Our target is an SRPBCC domain-containing protein from a Vulcanimicrobiota bacterium.

Here is the target sequence: MTNLQQPAAVPAIVLRRVYNAPRERVFAAWTNPDIAARFLGPGDTKAADITMDVKTGGAYSITMLSPEMGRLVARGTYLEVKAPERLVMTWSWEEDDPADEHESLLSLDFNERNGGTELVLTHEKLASVESRDRHEHGWTMIVDQLGSVVES

And here is the starting design, an 88-residue minibinder: GESSFRERFLSALLSVYQSERRRSDLSDKDARRRAADRIYRAARELLEEARRRGGSRSAENFAASFLWMPDDSLLRFMEKQLAELERQ

Every structure and binding outcome we discuss is a computational prediction, and none comes from an assay.

We begin with histidine in place of the binder's Asp37 and Phe66, and leucine in place of Trp68. Asp37 bonds to the target's Ser128 and Arg134, Phe66 rests on its Glu68 and Met69, and Trp68, on a loop, nestles among target residues including Pro42, Trp93 and Trp139. These substitutions seem unfavorable to predicted binding. No reliable bound arrangement emerges. Leucine may underfill that hydrophobic pocket, but we cannot apportion the blame.

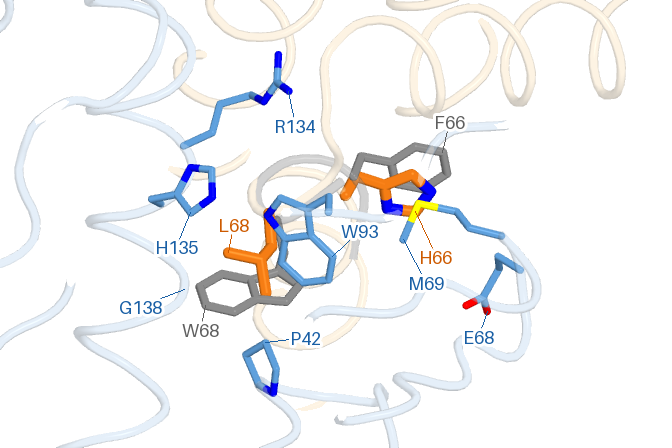
Leucine in place of Trp68 and histidine in place of Phe66, near target Pro42, Glu68, Met69 and Trp93, with old side chains gray, new ones orange and target residues blue. Dashes in these pictures mark polar contacts in a single prediction; only those that persist from model to model count as bonds in the text.

The parent sequence, meaning our best design so far, remains the starting one. Round two puts alanine in place of Arg33, phenylalanine in place of Tyr40 and aspartate in place of Phe66. Arg33 grazes the target's Ala127 and Ser128, while Tyr40 lies against its Glu130 and Arg134. This yields a looser binder in the model, again without a trustworthy placement. Aspartate near the target's Glu68 could be repelled, and both rounds remove Phe66's hydrophobic ring.

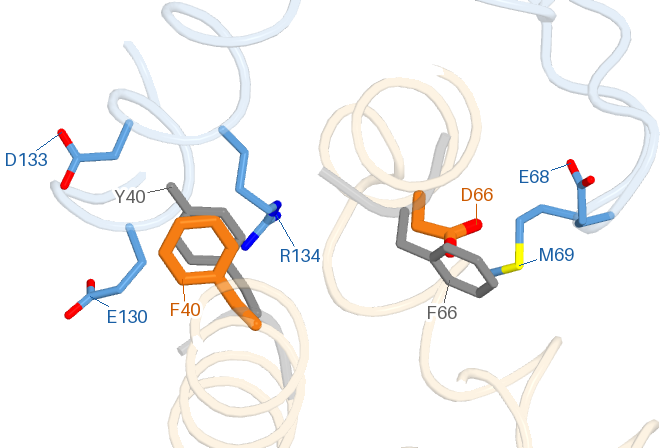
Aspartate in place of Phe66 and phenylalanine in place of Tyr40, near target Glu68, Met69, Glu130 and Arg134.

Next comes aspartate in place of Arg6, which reaches from helix 1 to form a salt bridge with the target's Glu68. The substitution appears inconsequential for predicted binding, and we keep the parent. Asp6 makes no lasting target contact, so that bridge is probably dispensable.

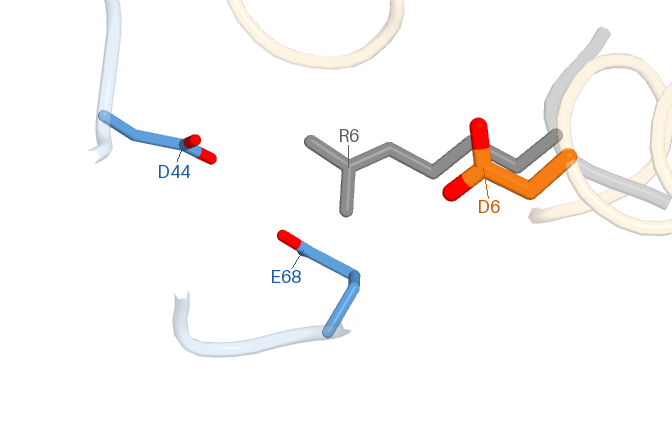
Aspartate in place of Arg6, with target Asp44 and Glu68.

Round four takes us to helix 3, with phenylalanine in place of Ala63 and Leu67, and valine in place of Ala64. Ala63 has no steady contact, Ala64 brushes the target's His137 and Met141, and Leu67 leans on His137. The trio seems highly favorable to predicted binding and gives us a new parent. Phe63 now meets the target's His137, Val64 its Pro42, His137 and Met141, and Phe67 its Arg134. Larger hydrophobic side chains likely fill space along this target helix, together outweighing the loss of Asp37's salt bridge to Arg134.

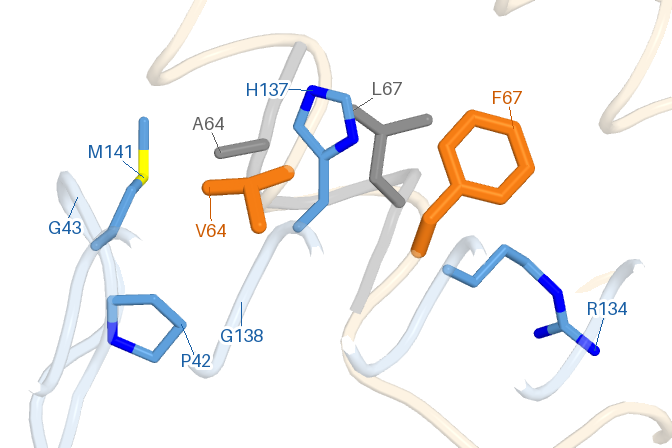
Valine in place of Ala64 and phenylalanine in place of Leu67, with target Pro42, Arg134, His137 and Met141.

Now consider histidine in place of Arg6, the partner of target Glu68, and leucine in place of Tyr40, which spans target Glu130, Asp133 and Arg134. The pair yields a much looser predicted binder. His6 loses touch, and Leu40 reaches only Arg134. Since Arg6 was expendable earlier, losing tyrosine's broad ring is the likelier cause.

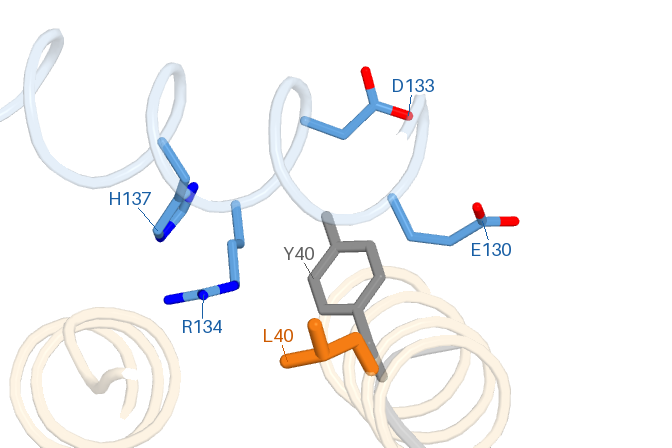
Leucine in place of Tyr40, with target Glu130, Asp133, Arg134 and His137.

In round six we have lysine in place of Ser73, a helix 4 residue that just skims the target's Met69, Leu72 and Glu95. This appears beneficial to modelled binding, and Lys73 joins the parent. It lies along target Met69 and Leu72 and hydrogen-bonds to the backbone of target Arg71. Lysine plausibly suits the site by offering a long hydrocarbon stem with a polar tip.

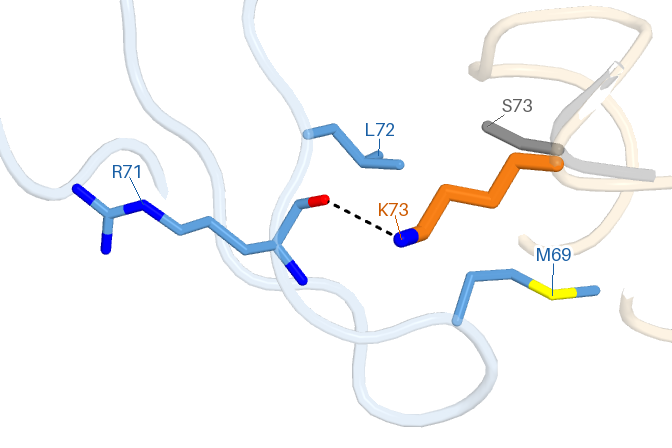
Lysine in place of Ser73, with target Met69, Arg71 and Leu72.

Round seven brings asparagine in place of Lys29, isoleucine in place of Arg32 and lysine in place of the binder's Met69. The first two engage target Asp100, Arg32 through a salt bridge, while the methionine touches the target's own Met69 and Leu72. The combination seems strongly unfavorable to predicted binding. The grip on Asp100 all but vanishes, and Lys69 keeps methionine's neighbors. Removing positive charge beside an acid could be costly, as could adding it to a hydrophobic patch.

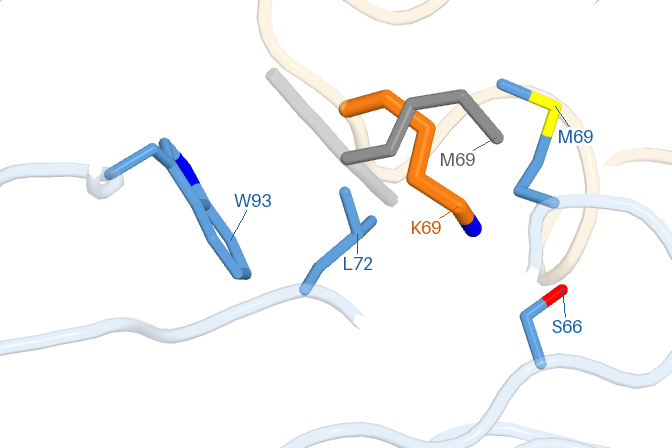
Lysine in place of binder Met69, with target Ser66, Met69, Leu72 and Trp93.

We turn to glutamine in place of Phe63, glycine in place of Asp71 and lysine in place of Arg76. Phe63 covers target His137, while Asp71 and Arg76 form salt bridges with target Arg134 and Asp96, respectively. The result is a far looser binder in the model. Lys76 preserves its bridge, but Gln63 and Gly71 scarcely reach their partners, which makes them the likelier culprits.

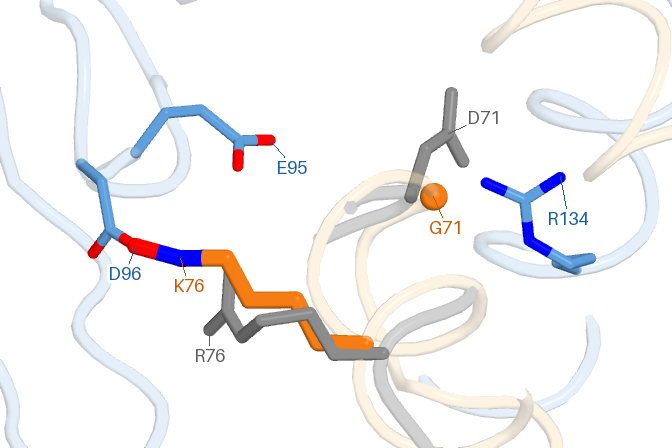
Glycine in place of Asp71 and lysine in place of Arg76, with target Glu95, Asp96 and Arg134.

Round nine is simply phenylalanine in place of Tyr40, which here contacts target Glu130, Asp133 and Arg134 and hydrogen-bonds to His137. It appears detrimental to predicted binding. The ring stays against the same stretch, but the link to His137 goes. Because only a hydroxyl differs, we can infer that this polar surface favors that group.

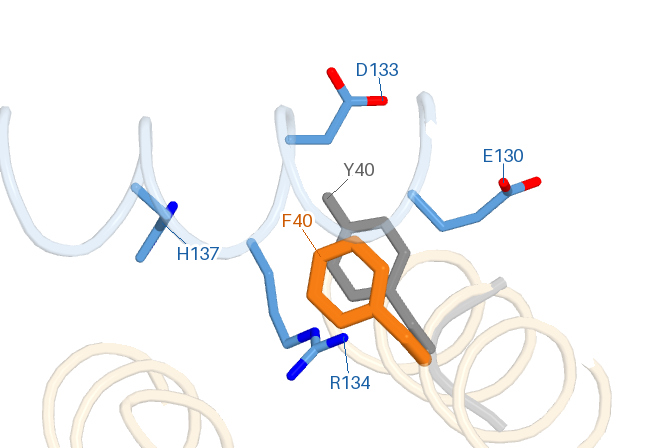
Phenylalanine in place of Tyr40, with target Glu130, Asp133, Arg134 and His137.

Then we have aspartate in place of Phe63, tyrosine in place of binder Met69 and alanine in place of Arg76. The old residues meet the target at His137, at Met69 and Leu72, and at Asp96, respectively. This set seems very unfavorable to computed binding. Tyr69 gains a hydrogen bond to target Thr45 and contact with Ser66 and Trp93, but Asp63 hardly reaches His137 and the Asp96 bridge disappears. Those losses may dominate, or tyrosine may crowd the loop.

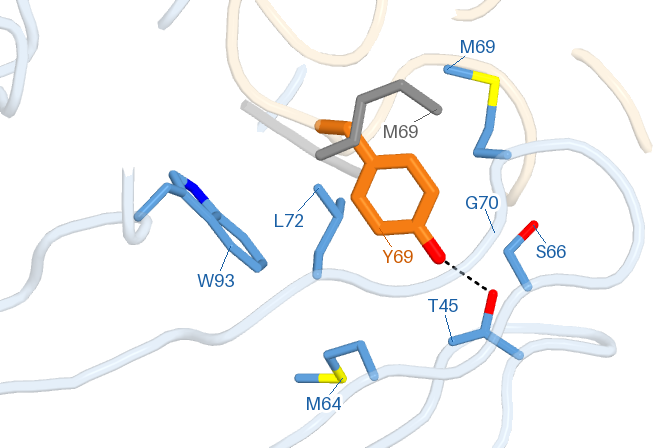
Tyrosine in place of binder Met69, with target Thr45, Ser66, Met69, Leu72 and Trp93.

Round eleven pairs methionine in place of Arg6 with glutamate in place of Phe63, the partners of target Glu68 and His137. It yields a much looser predicted binder. Met6 has no stable contact, and Glu63 only grazes the histidine. Given the earlier tolerance at position 6, suspicion falls on losing the ring at 63, as with glutamine and aspartate.

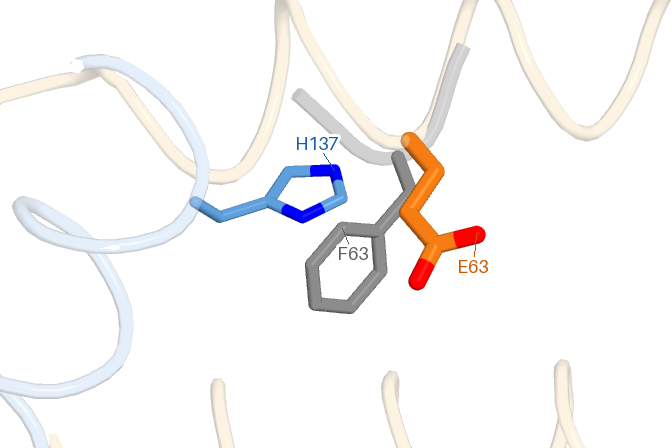
Glutamate in place of Phe63, with target His137.

Now take histidine in place of Ala36, which has no regular target contact, and glycine in place of binder Met69, which sits against target Met69 and Leu72. The pair appears beneficial to predicted binding, and both enter the parent. His36 settles against target Arg134, Gly69 makes a backbone hydrogen bond to it, and binder Leu74 picks up target Met69. Glycine may let the loop sit better than lysine or tyrosine would, though histidine could equally account for the gain.

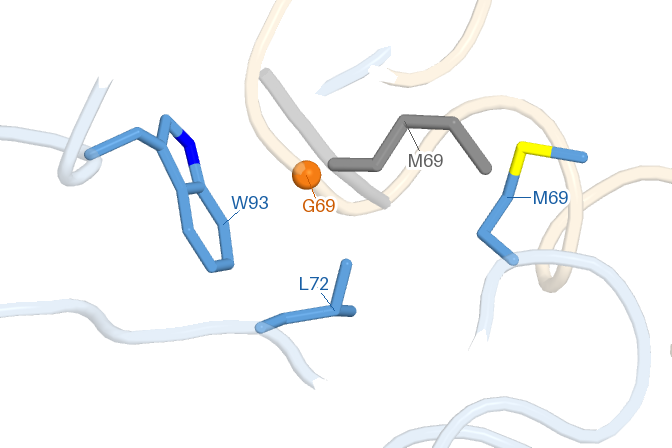
Glycine in place of binder Met69, with target Met69, Leu72 and Trp93.

Round thirteen puts arginine in place of Glu86, on helix 4 and clear of the target. It seems inconsequential for modelled binding, so the parent stands. Arg86 finds no partner either, and the charge reversal is presumably too remote to matter.

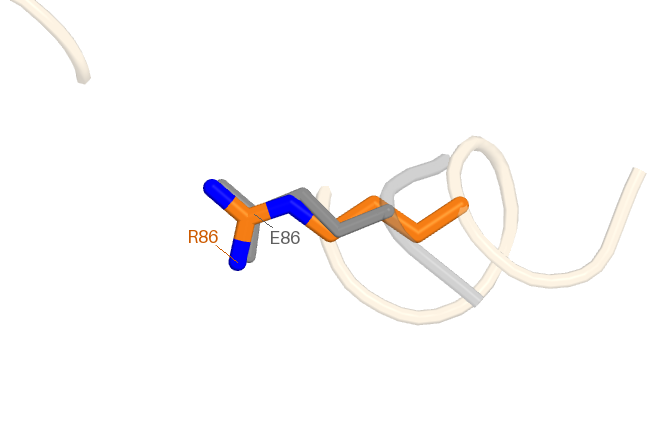
Arginine in place of Glu86, with no target residue near enough to draw.

Next are asparagine in place of Asp37, leucine in place of Tyr40 and arginine in place of Phe77. Asp37 hydrogen-bonds to target Ser128 beside the like-charged Glu130, Tyr40 covers Glu130, Asp133 and Arg134, and Phe77 touches target Met69. Together they yield a looser binder in the model. Arg77 adds a salt bridge to target Glu68, but Asn37 loses Ser128 and Leu40 loses Asp133. Giving up tyrosine again plausibly contributes.

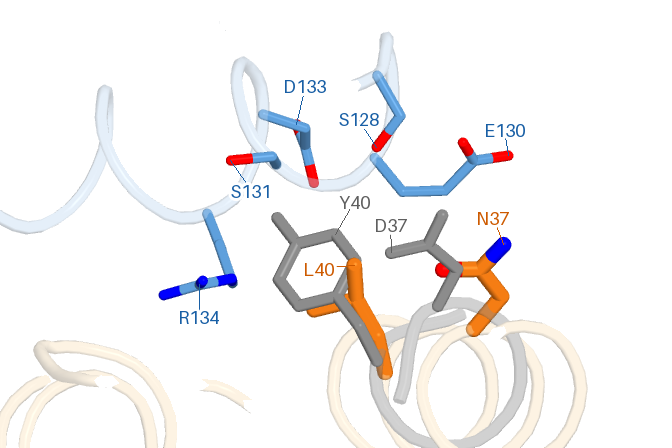
Leucine in place of Tyr40 and asparagine in place of Asp37, with target Ser128, Glu130, Asp133 and Arg134.

Round fifteen has lysine in place of Glu60, tyrosine in place of Phe63 and asparagine in place of Asp72. Glu60 hydrogen-bonds to target His137, Phe63 rests on it, and Asp72 sits by the acidic target residues Glu95 and Asp100. This appears detrimental to predicted binding. Lys60 trades His137 for Met141, Tyr63 keeps its contact, and Asn72 hydrogen-bonds to Glu95 without the like charge. These contacts offer no clear explanation.

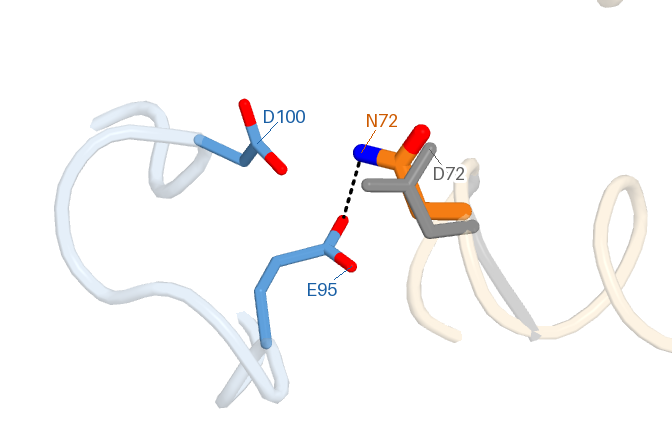
Asparagine in place of Asp72, with target Glu95 and Asp100.

Consider glutamine in place of Arg33, which contacts target Ala127, and lysine in place of Arg44, now only brushing target Asp133. The pair seems inconsequential for predicted binding and is not kept. Lys44 forms a salt bridge with Asp133, while Gln33 draws back and binder Glu60 loses its bond to His137. Gains and losses may cancel.

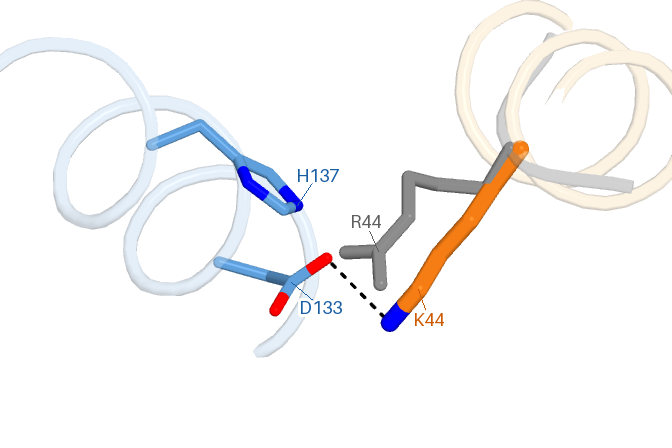
Lysine in place of Arg44, with target Asp133 and His137.

Our best design is therefore the parent from round twelve, carrying His36, Phe63, Val64, Phe67, Gly69 and Lys73. Its interface is confidently modelled, and it is predicted to bind far better than the starting design.

Here is its sequence: GESSFRERFLSALLSVYQSERRRSDLSDKDARRRAHDRIYRAARELLEEARRRGGSRSAENFFVSFFWGPDDKLLRFMEKQLAELERQ

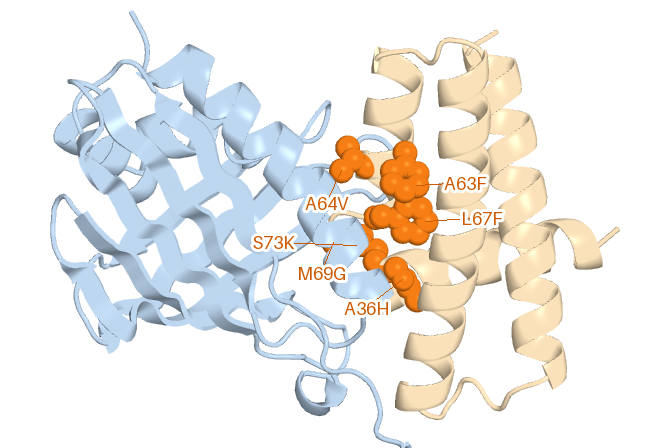
The whole final complex, with the target pale blue, the binder pale orange and side chains that differ from the start as orange spheres.

So what does this target want? The predictions favor a hydrophobic center, with the binder's Trp68 in the pocket by target Trp93 and Trp139, Phe66 on target Met69, and Phe63, Val64 and Phe67 along the target helix from Arg134 to Met141. They favor tyrosine at binder position 40, hydroxyl included, a long lysine at 73, and histidine at 36 together with glycine at 69.

Around that center, they support keeping the binder's Arg32, Asp71 and Arg76 opposite target Asp100, Arg134 and Asp96, although none was changed alone. Binder positions 6 and 86 look tolerant. The predictions argue against polar replacements at 63 and 66, shrinking Trp68 or Tyr40, and lysine or tyrosine at 69, though most of that evidence comes from combined substitutions.